Tuning an antibody Fv against a DUF6809 family protein

The chemical problem at this site is that greasy and charged side chains share the same helical surface. Methionines, a leucine and a tyrosine lie among glutamates, an aspartate, lysines and glutamines, so an antibody has to cover the nonpolar patches while accommodating the polar groups around them. The target is a DUF6809 family protein from Oscillibacter, possibly just one domain of it. All structures and binding outcomes here come from computation, and none has been measured.

Target sequence: MSPLMQVIYEYVCSHGMRGYLDPQEHAHTTDCLTQLEEKLKASLQEKDKKAFQCCLDMAMELNSMESEAMFQAAFAAAKELA

Starting Fv: VH: QVQLVQSGAEVKKPGSSVKVSCKASGGSIDYNIYSWVRQAPGQGLEWMGWIIDVIGKTNYAQKFQGRVIITADESSNTAYMELNSLKSEDTAVYYCAKVEYEKVPGKDAHRRIGLGIWGQGTMVTVSS VL: DIVLTQTPLSLPVSLGDQASISCRSSQSLLRSNGNNSLHWYLQKPGQSPKLLIYKASNRFSGVPDRFSGSGSGTDFTLKISRVEAEDLGVYFCSQDRPFTPITFGAGTKLELK

Modelled complex:
């Protein structure tokens, strides 16, 4: 990824997506997820809390990998149409 | 505050195996990802593999595939690295290291920030 | 595998000098979250490596503010504003992108002239 593409990518991840998110749906879903995670953690035994935390961390890593791949693929596709 | 304590130095003959232990102590409540990294005398750092202790999932560097076995005992917070079919080129200090994490703001998840805790190293000498 | 190229391999300095060490990656280390999966370690003589800078620019706990990291994507720099005797040793950059082999640069030895 070129230096300019890296700057554009960071802008998209940090700011550019805001116009494409429904703010009410996004906020509600985020809040629901947070509450579910907290409730489940509070009820788990210690060994299962470790596994659950690992799951949350890996899910975040996977999302990051897919977002990077999607950005590069979408950008390459758009260049082909130009 | 978290410490990694490794088993003591070993002298081995070519063709034999070595198993180094790495015990984590000092109060982390999270799962552990251990990496094993070696350093031959006067050389740089060479990553051998990692393990996620809660699921036992491993990933080995291609150079060591087939010779290294990394295991973990989650209940004792101990990781092990076994290297088989030893050669003189395997003479090195073997380190265990633990992945460090930071909390992601506004999320119930953590991000890796490198190998924050290292063991003291275990010298393995392979000589005939 | 992602290759990290450090320059210089040896950096002779006088105490009080500014020092600068470069690390170049064969692939971008910039993640979707805006962070770079690049870290710096210092190995003092006779000691284990210690984490110094994480995510390209963040000082790890206990690291003096004379150390700074910069760069993004493929080009990264570690700077020491005023070298002290305790800063001597070998500096390694490392990348730890998820689910790829972790790799290290060859190291830069910071030593007295």
């Amino acid at each position: 990824m070129s230096p300019l593409m890296q700057v554009i990518y960071e802008y998209v991840c940090s700011h550019g997506m805001r116009g494409y998110l429904d703010p009410q749906e996004h906020a509600h879903t985020t809040d629901c997820l947070t509450q579910l995670e907290e409730k489940l953690k509070a009820s788990l035994q210690e060994k299962d809390k470790k596994a659950f935390q690992c799951c949350l961390d890996m899910a975040m890593e996977l999302n990051s990998m897919e977002s990077e791949a999607m950005f590069q693929a979408a950008f390459a596709a758009a260049k082909e149409l130009a | 505050q978290v410490q990694l304590v490794q088993s003591g130095a070993e002298v081995k003959k070519p063709g034999s195996s070595v198993k180094v232990s790495c015990k984590a102590s000092g109060g982390s409540i999270d799962y552990n990802i251990y990496s094993w990294v070696r350093q031959a005398p006067g050389q740089g750092l060479e990553w051998m593999g990692w393990i996620i202790d809660v699921i036992g999932k491993t990933n080995y560097a291609q150079k060591f595939q087939g010779r290294v076995i990394i295991t973990a005992d989650e209940s004792s917070n101990t990781a092990y690295m076994e290297l088989n079919s030893l050669k003189s080129e395997d003479t090195a200090v073997y380190y265990c290291a633990k992945v460090e994490y930071e909390k992601v703001p506004g999320k119930d998840a953590h991000r890796r920030i490198g190998l924050g805790i290292w063991g003291q190293g275990t010298m393995v000498t392979v000589s005939s | 595998d992602i290759v990290l190229t450090q320059t210089p391999l040896s950096l002779p300095v006088s105490l009080g000098d500014q020092a600068s060490i470069s690390c170049r990656s064969s692939q971008s280390l910039l993640r979707s979250n805006g962070n770079n999966s690049l870290h710096w370690y210092l190995q003092k003589p006779g000691q284990s490596p210690k984490l110094l800078i994480y995510k390209a620019s963040n000082r790890f706990s206990g690291v003096p503010d004379r150390f700074s990291g910069s760069g993004s994507g493929t080009d990264f720099t570690l700077k020491i504003s005023r070298v002290e005797a305790e800063d001597l040793g070998v500096y390694f950059c490392s990348q730890d992108r998820p689910f790829t082999p972790i790799t290290f640069g060859a190291g830069t030895k910071l030593e007295l002239k």

Numbering runs sequentially along each chain and follows no antibody scheme. In the starting model, the heavy-chain loops mainly cover the target from Lys50 to Met60, while the light-chain loops meet its Gln6, Tyr9 and the stretch from Glu61 to Glu68. Each mutant is built on and compared with the best design so far, which I call the working design.

With heavy-chain Ile29→Asp and light-chain Asn33→Asp together, the Fv is predicted to bind more tightly. In CDR-H1, Ile29 only grazes target Lys50, and Asp29 ends up near the like charge of target Glu46. In CDR-L1, Asn33 brushes target Ser64, while Asp33 has no steady partner. Elsewhere, heavy-chain Val54 gains contact with target Ala51, heavy-chain Asp108 leaves target Leu56 and approaches Glu38, and light-chain Ser32 loses a hydrogen bond to the target backbone. These contacts don't explain the gain, and neither mutation can be credited alone. Both enter the working design.

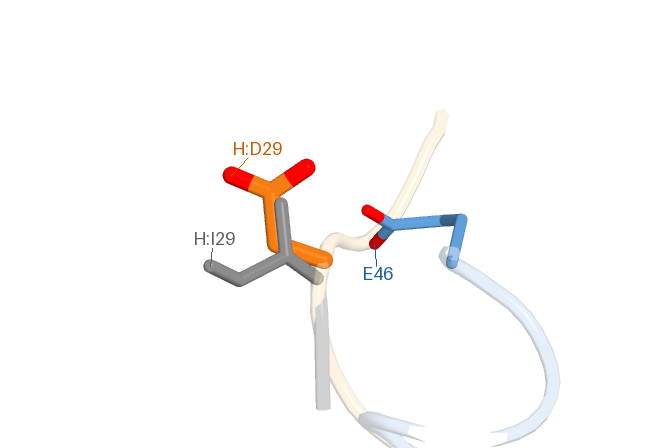
Heavy-chain Ile29→Asp near target Glu46, with the old side chain gray, the new one orange and target residues blue. Dashes in these pictures mark polar contacts in a single prediction; the text follows the consensus of the predictions, so the two can differ.

The mutant combining heavy-chain Arg111→Met and light-chain Ser32→Lys will presumably bind on par with the working design. Either residue at CDR-H3 position 111 just skims target Met60. In CDR-L1, Ser32 rests against target Tyr9 and Glu68 and hydrogen-bonds to Ser64 and, through its backbone, Glu68. The longer lysine keeps Tyr9, lies along target Cys13, Ser64 and Ser67, and hydrogen-bonds to Asn63 and Ser67. This looks like an even trade of contacts, and neither mutation is kept.

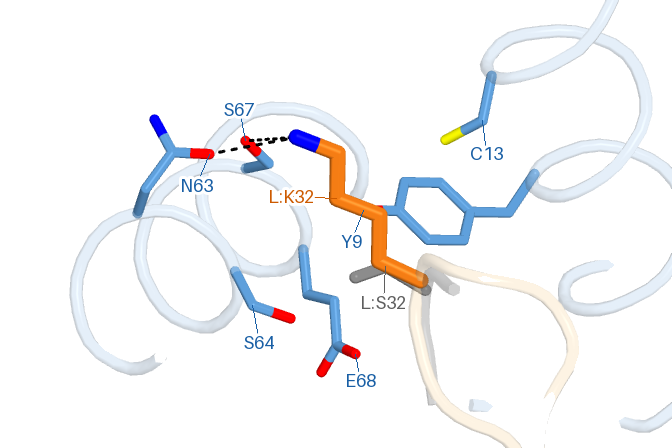
Light-chain Ser32→Lys with target Tyr9, Cys13, Asn63, Ser64, Ser67 and Glu68.

Introduced together, heavy-chain Tyr31→Trp and light-chain Pro98→Asn are a predicted setback for binding. Tyr31 in CDR-H1 lies across target Gln53, Cys54 and Asp57 and hydrogen-bonds to Asp57, while Pro98 in CDR-L3 sits against target Glu61. The mutant cannot be placed reliably on the target, so its contacts are unknown. Tryptophan is bulkier and lacks the hydroxyl, and losing proline may loosen the loop. Either could be responsible, and both are dropped.

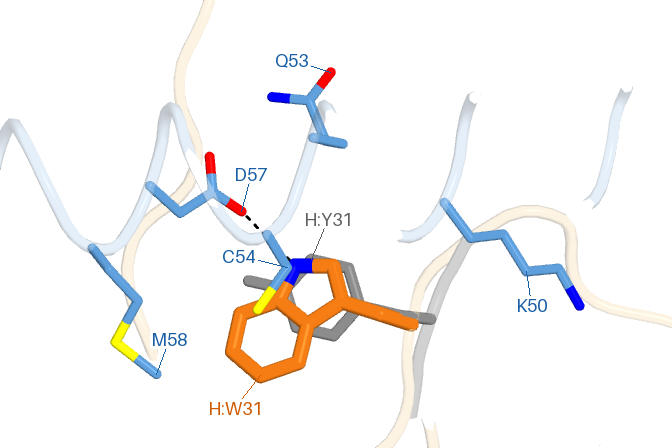
Heavy-chain Tyr31→Trp with target Lys50, Gln53, Cys54, Asp57 and Met58.

Heavy-chain Ser28→Thr leaves the modelled Fv no more or less sticky toward the target. This CDR-H1 serine makes only glancing contact with target Lys50, and threonine makes no lasting contact at all. The extra methyl seems to have nothing to lean on, so serine stays.

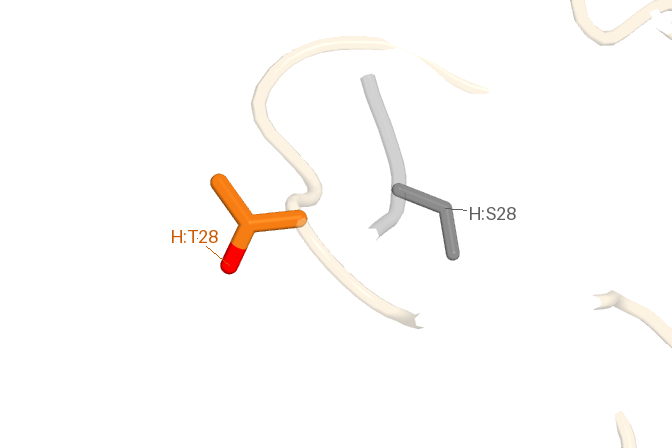
Heavy-chain Ser28→Thr, with no target residue close enough to be drawn.

As for light-chain Arg31→Val, it is predicted to bind much like the working design. In CDR-L1, Arg31 forms salt bridges with target Glu61 and Glu68 and a hydrogen bond to Ser64. Valine gives these up without finding a partner, and light-chain Pro98 also loses touch with Glu61. Exposed salt bridges often earn little because water solvates the separated charges well, which may be the case here. Arginine remains.

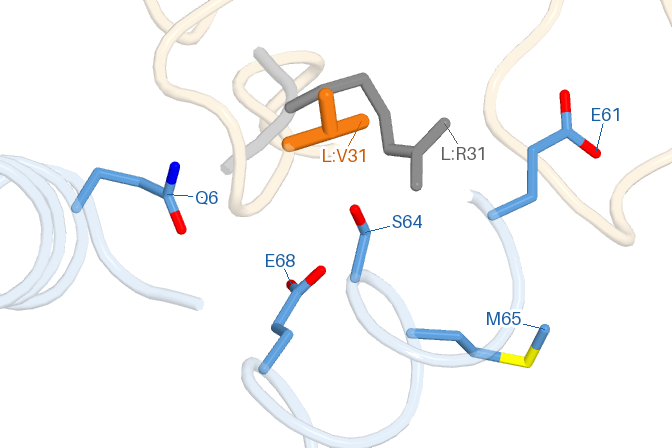
Light-chain Arg31→Val with target Gln6, Glu61, Ser64, Met65 and Glu68.

The light-chain Arg31→Asn mutant is expected to match the working design. The arginine's links to target Glu61, Ser64 and Glu68 give way to a hydrogen bond from the asparagine's backbone to target Gln6. With both a nonpolar and a neutral polar replacement tolerated, the charge appears dispensable. The mutation is not adopted.

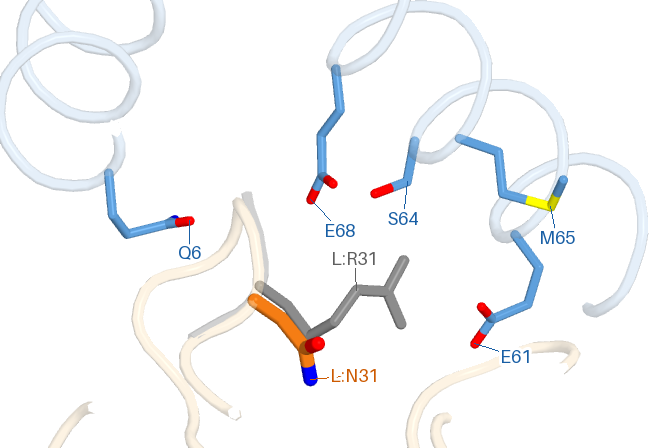
Light-chain Arg31→Asn with target Gln6, Glu61, Ser64, Met65 and Glu68.

Introduced into this Fv, heavy-chain Asp108→Asn is a computed improvement for binding. In the working design, this CDR-H3 aspartate holds a negative charge close to target Glu37 and Glu38. Asparagine keeps the backbone hydrogen bond to target Gln53, adds hydrogen bonds to Glu37 and the Thr34 backbone, and settles against Glu38. The likely reason is that an amide of nearly the same shape removes the repulsion and can donate hydrogen bonds, which a carboxylate cannot. Asn108 is carried forward.

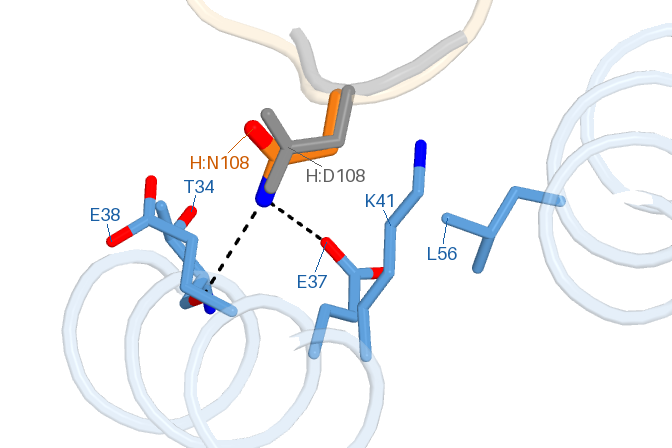
Heavy-chain Asp108→Asn with target Thr34, Glu37, Glu38, Lys41 and Leu56.

Light-chain Arg31→Lys makes the Fv neither more nor less sticky in the prediction. In the current model the arginine pairs with target Glu61, whereas lysine, despite having the same charge, merely brushes target Gln6. Again the salt bridge seems to be worth little, and the working design is unchanged.

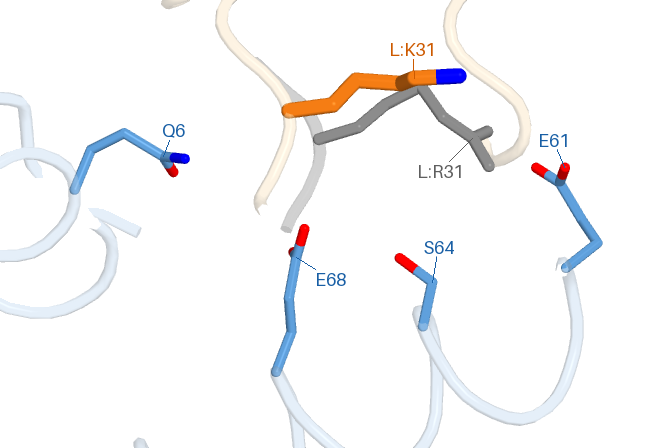
Light-chain Arg31→Lys with target Gln6, Glu61, Ser64 and Glu68.

With heavy-chain Asp29→His, the Fv is predicted to bind about as tightly as before. Asp29 now hardly reaches target Lys50, and the histidine ring leans on target Glu46 instead. That contact at the rim apparently adds little, and it suggests the negative charge is not essential here. Asp29 stays.

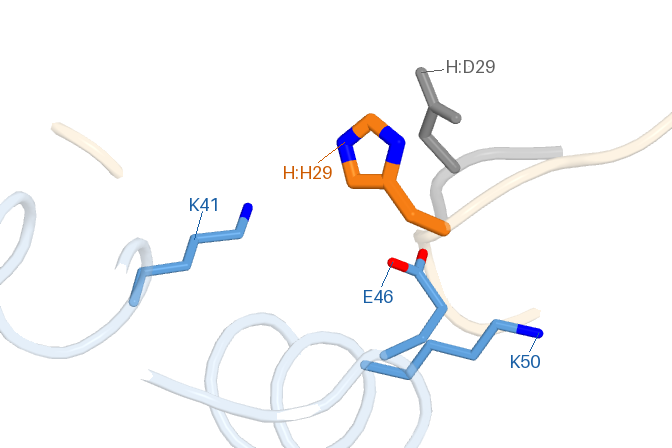
Heavy-chain Asp29→His with target Lys41, Glu46 and Lys50.

The heavy-chain Asp30→Glu mutant will presumably show unchanged binding. The CDR-H1 aspartate skims target Lys50 and Gln53, and glutamate skims only Lys50. The extra methylene does not bring about a salt bridge with the lysine, and the mutation is set aside.

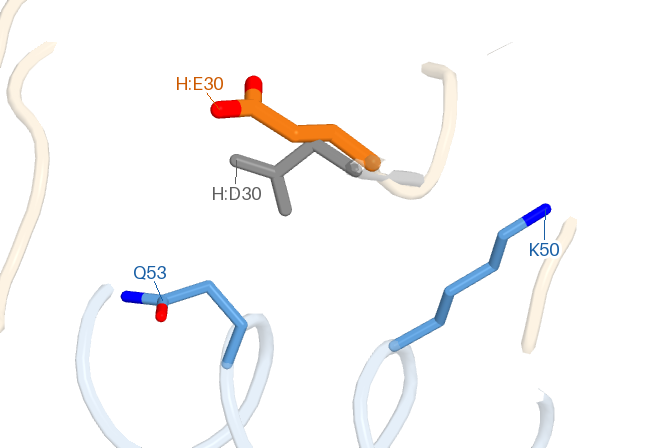
Heavy-chain Asp30→Glu with target Lys50 and Gln53.

Heavy-chain Asp29→Tyr is a neutral change for predicted binding. Where aspartate grazes target Lys50, tyrosine lies against target Gln53 and hydrogen-bonds to it and to Asp57. Heavy-chain Asp30 gains a salt bridge with target Lys41 and contact with Lys50, and heavy-chain Asn108 rests on target Glu37, but heavy-chain His110 no longer nestles against Gln53. The rearrangement may cost as much as it earns, so a longer list of contacts is no guarantee. Aspartate is retained.

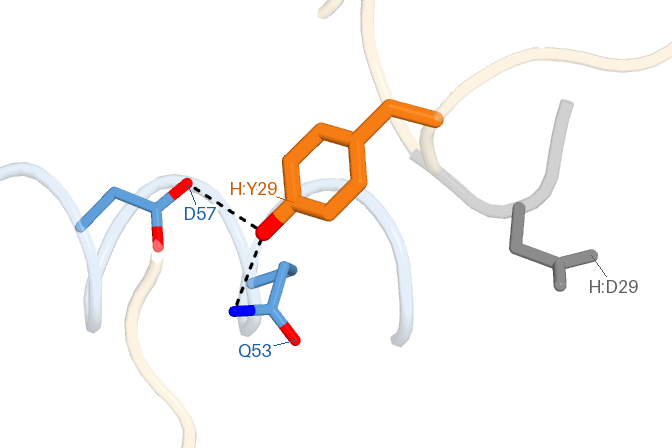
Heavy-chain Asp29→Tyr with target Gln53 and Asp57, the old binder laid onto the new pose.

In the model, light-chain Arg97→Tyr leaves the Fv about as sticky as it was. This CDR-L3 arginine forms a salt bridge with target Glu68, which tyrosine scarcely contacts. Light-chain Arg31 picks up a bridge to Glu68, while light-chain Ser32 loses its hydrogen bond to target Ser64. One arginine may be covering for the other, so this does not show that both could go. Arg97 stays.

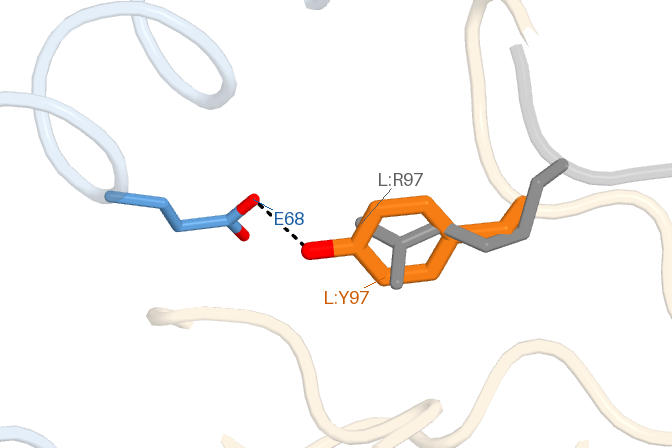
Light-chain Arg97→Tyr with target Glu68.

As for heavy-chain His110→Tyr, its predicted binding is level with the working design. His110 in CDR-H3 lies against target Gln53, hydrogen-bonds to it, and uses its backbone to hydrogen-bond to target Asp57. Tyrosine preserves all of this except the bond to Gln53, which therefore seems to matter little. The mutation is not taken up.

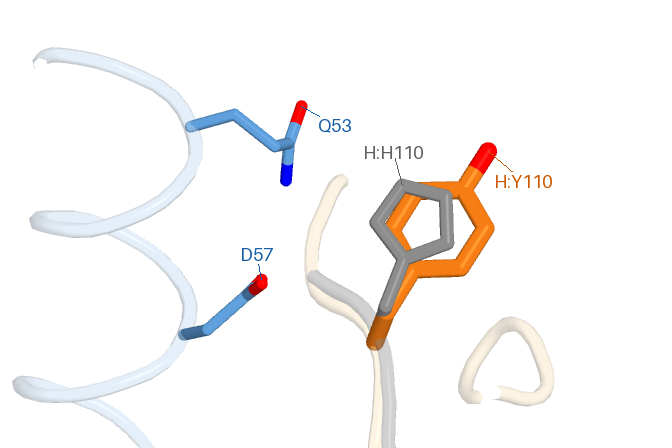
Heavy-chain His110→Tyr with target Gln53 and Asp57.

The heavy-chain His110→Arg mutant is expected to bind more strongly than the working design. Like tyrosine, arginine gives up the hydrogen bond to target Gln53 while still lying against it and keeping the backbone bond to Asp57. It also forms a salt bridge with Asp57. Heavy-chain Ala109 gains contact with target Leu56, and light-chain Arg31 a hydrogen bond to target Ser64. Since tyrosine brings no gain, the positive charge is the likeliest cause, perhaps because this bridge is more sheltered than those on the light chain. Arg110 joins the working design.

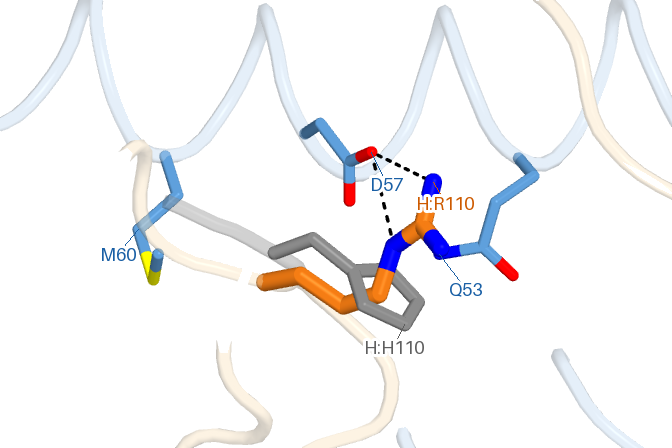
Heavy-chain His110→Arg with target Gln53, Asp57 and Met60.

Introduced on this new background, heavy-chain Ser28→Thr is computed to be neutral for binding. Ser28 now makes a backbone hydrogen bond to target Lys50, which dwindles to a faint touch with threonine. That bond appears to contribute little, and serine is kept.

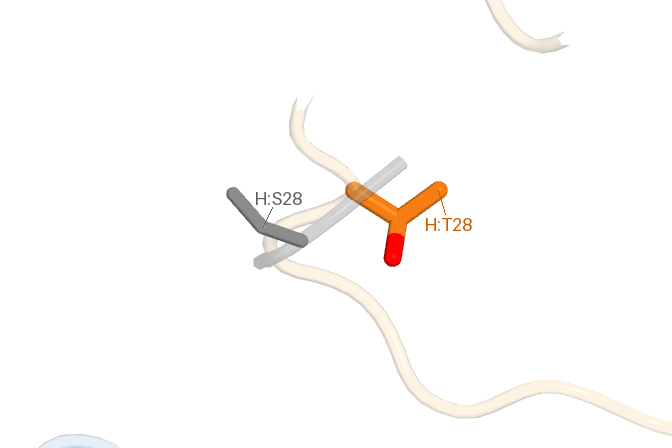
Heavy-chain Ser28→Thr on the updated design, with no target residue near enough to be drawn.

Heavy-chain Ala109→Arg renders the Fv less sticky in the prediction. This CDR-H3 alanine sits against target Leu56 and Met60. Arginine keeps those contacts and adds a salt bridge with target Glu37, while heavy-chain Lys107 and Arg110 come to rest on target Thr30 and Asp57, respectively. The contacts alone don't account for the loss. Possibly a large charged group is costly to fit and desolvate beside this nonpolar patch. Ala109 stays.

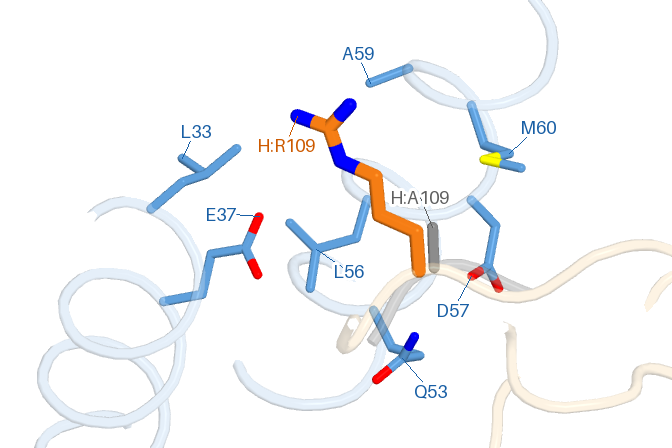
Heavy-chain Ala109→Arg with target Leu33, Glu37, Gln53, Leu56, Asp57, Ala59 and Met60.

The best design overall therefore carries heavy-chain Ile29→Asp, Asp108→Asn and His110→Arg, plus light-chain Asn33→Asp. It is predicted to bind far better than the starting Fv, although confidence in its modelled interface is only moderate.

Final Fv: VH: QVQLVQSGAEVKKPGSSVKVSCKASGGSDDYNIYSWVRQAPGQGLEWMGWIIDVIGKTNYAQKFQGRVIITADESSNTAYMELNSLKSEDTAVYYCAKVEYEKVPGKNARRRIGLGIWGQGTMVTVSS VL: DIVLTQTPLSLPVSLGDQASISCRSSQSLLRSDGNNSLHWYLQKPGQSPKLLIYKASNRFSGVPDRFSGSGSGTDFTLKISRVEAEDLGVYFCSQDRPFTPITFGAGTKLELK

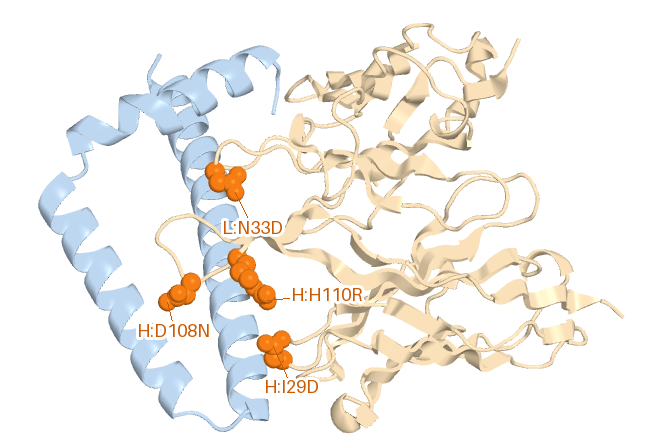
The whole final complex, with the target pale blue, the binder pale orange and the side chains that differ from the start as orange spheres.

What the predictions favor on this target is clearest in heavy-chain CDR-H3. Position 108 suits a neutral hydrogen-bond donor beside target Glu37 and Glu38, position 109 does better with a small nonpolar side chain than with arginine against Leu56 and Met60, and position 110 suits an arginine that pairs with Asp57. Heavy-chain Tyr31 spans target Lys50 to Asp57, and light-chain Pro98 and Phe99 cover target Met65. Those are sensible to preserve, though none was tested alone, and the same goes for heavy-chain Ile52, Val54 and Val104 on target Met58, Cys54 and Met60, respectively.

Heavy-chain positions 28 to 30 and light-chain positions 31 and 97 tolerate the individual replacements tried, and the two introduced aspartates are supported only as a pair. The predictions argue against an acid at heavy-chain 108, an arginine at heavy-chain 109, and combining heavy-chain Trp31 with light-chain Asn98. They favor matching charge one position at a time, since a new salt bridge to this acidic surface accompanies a gain at one residue and a loss at its neighbour.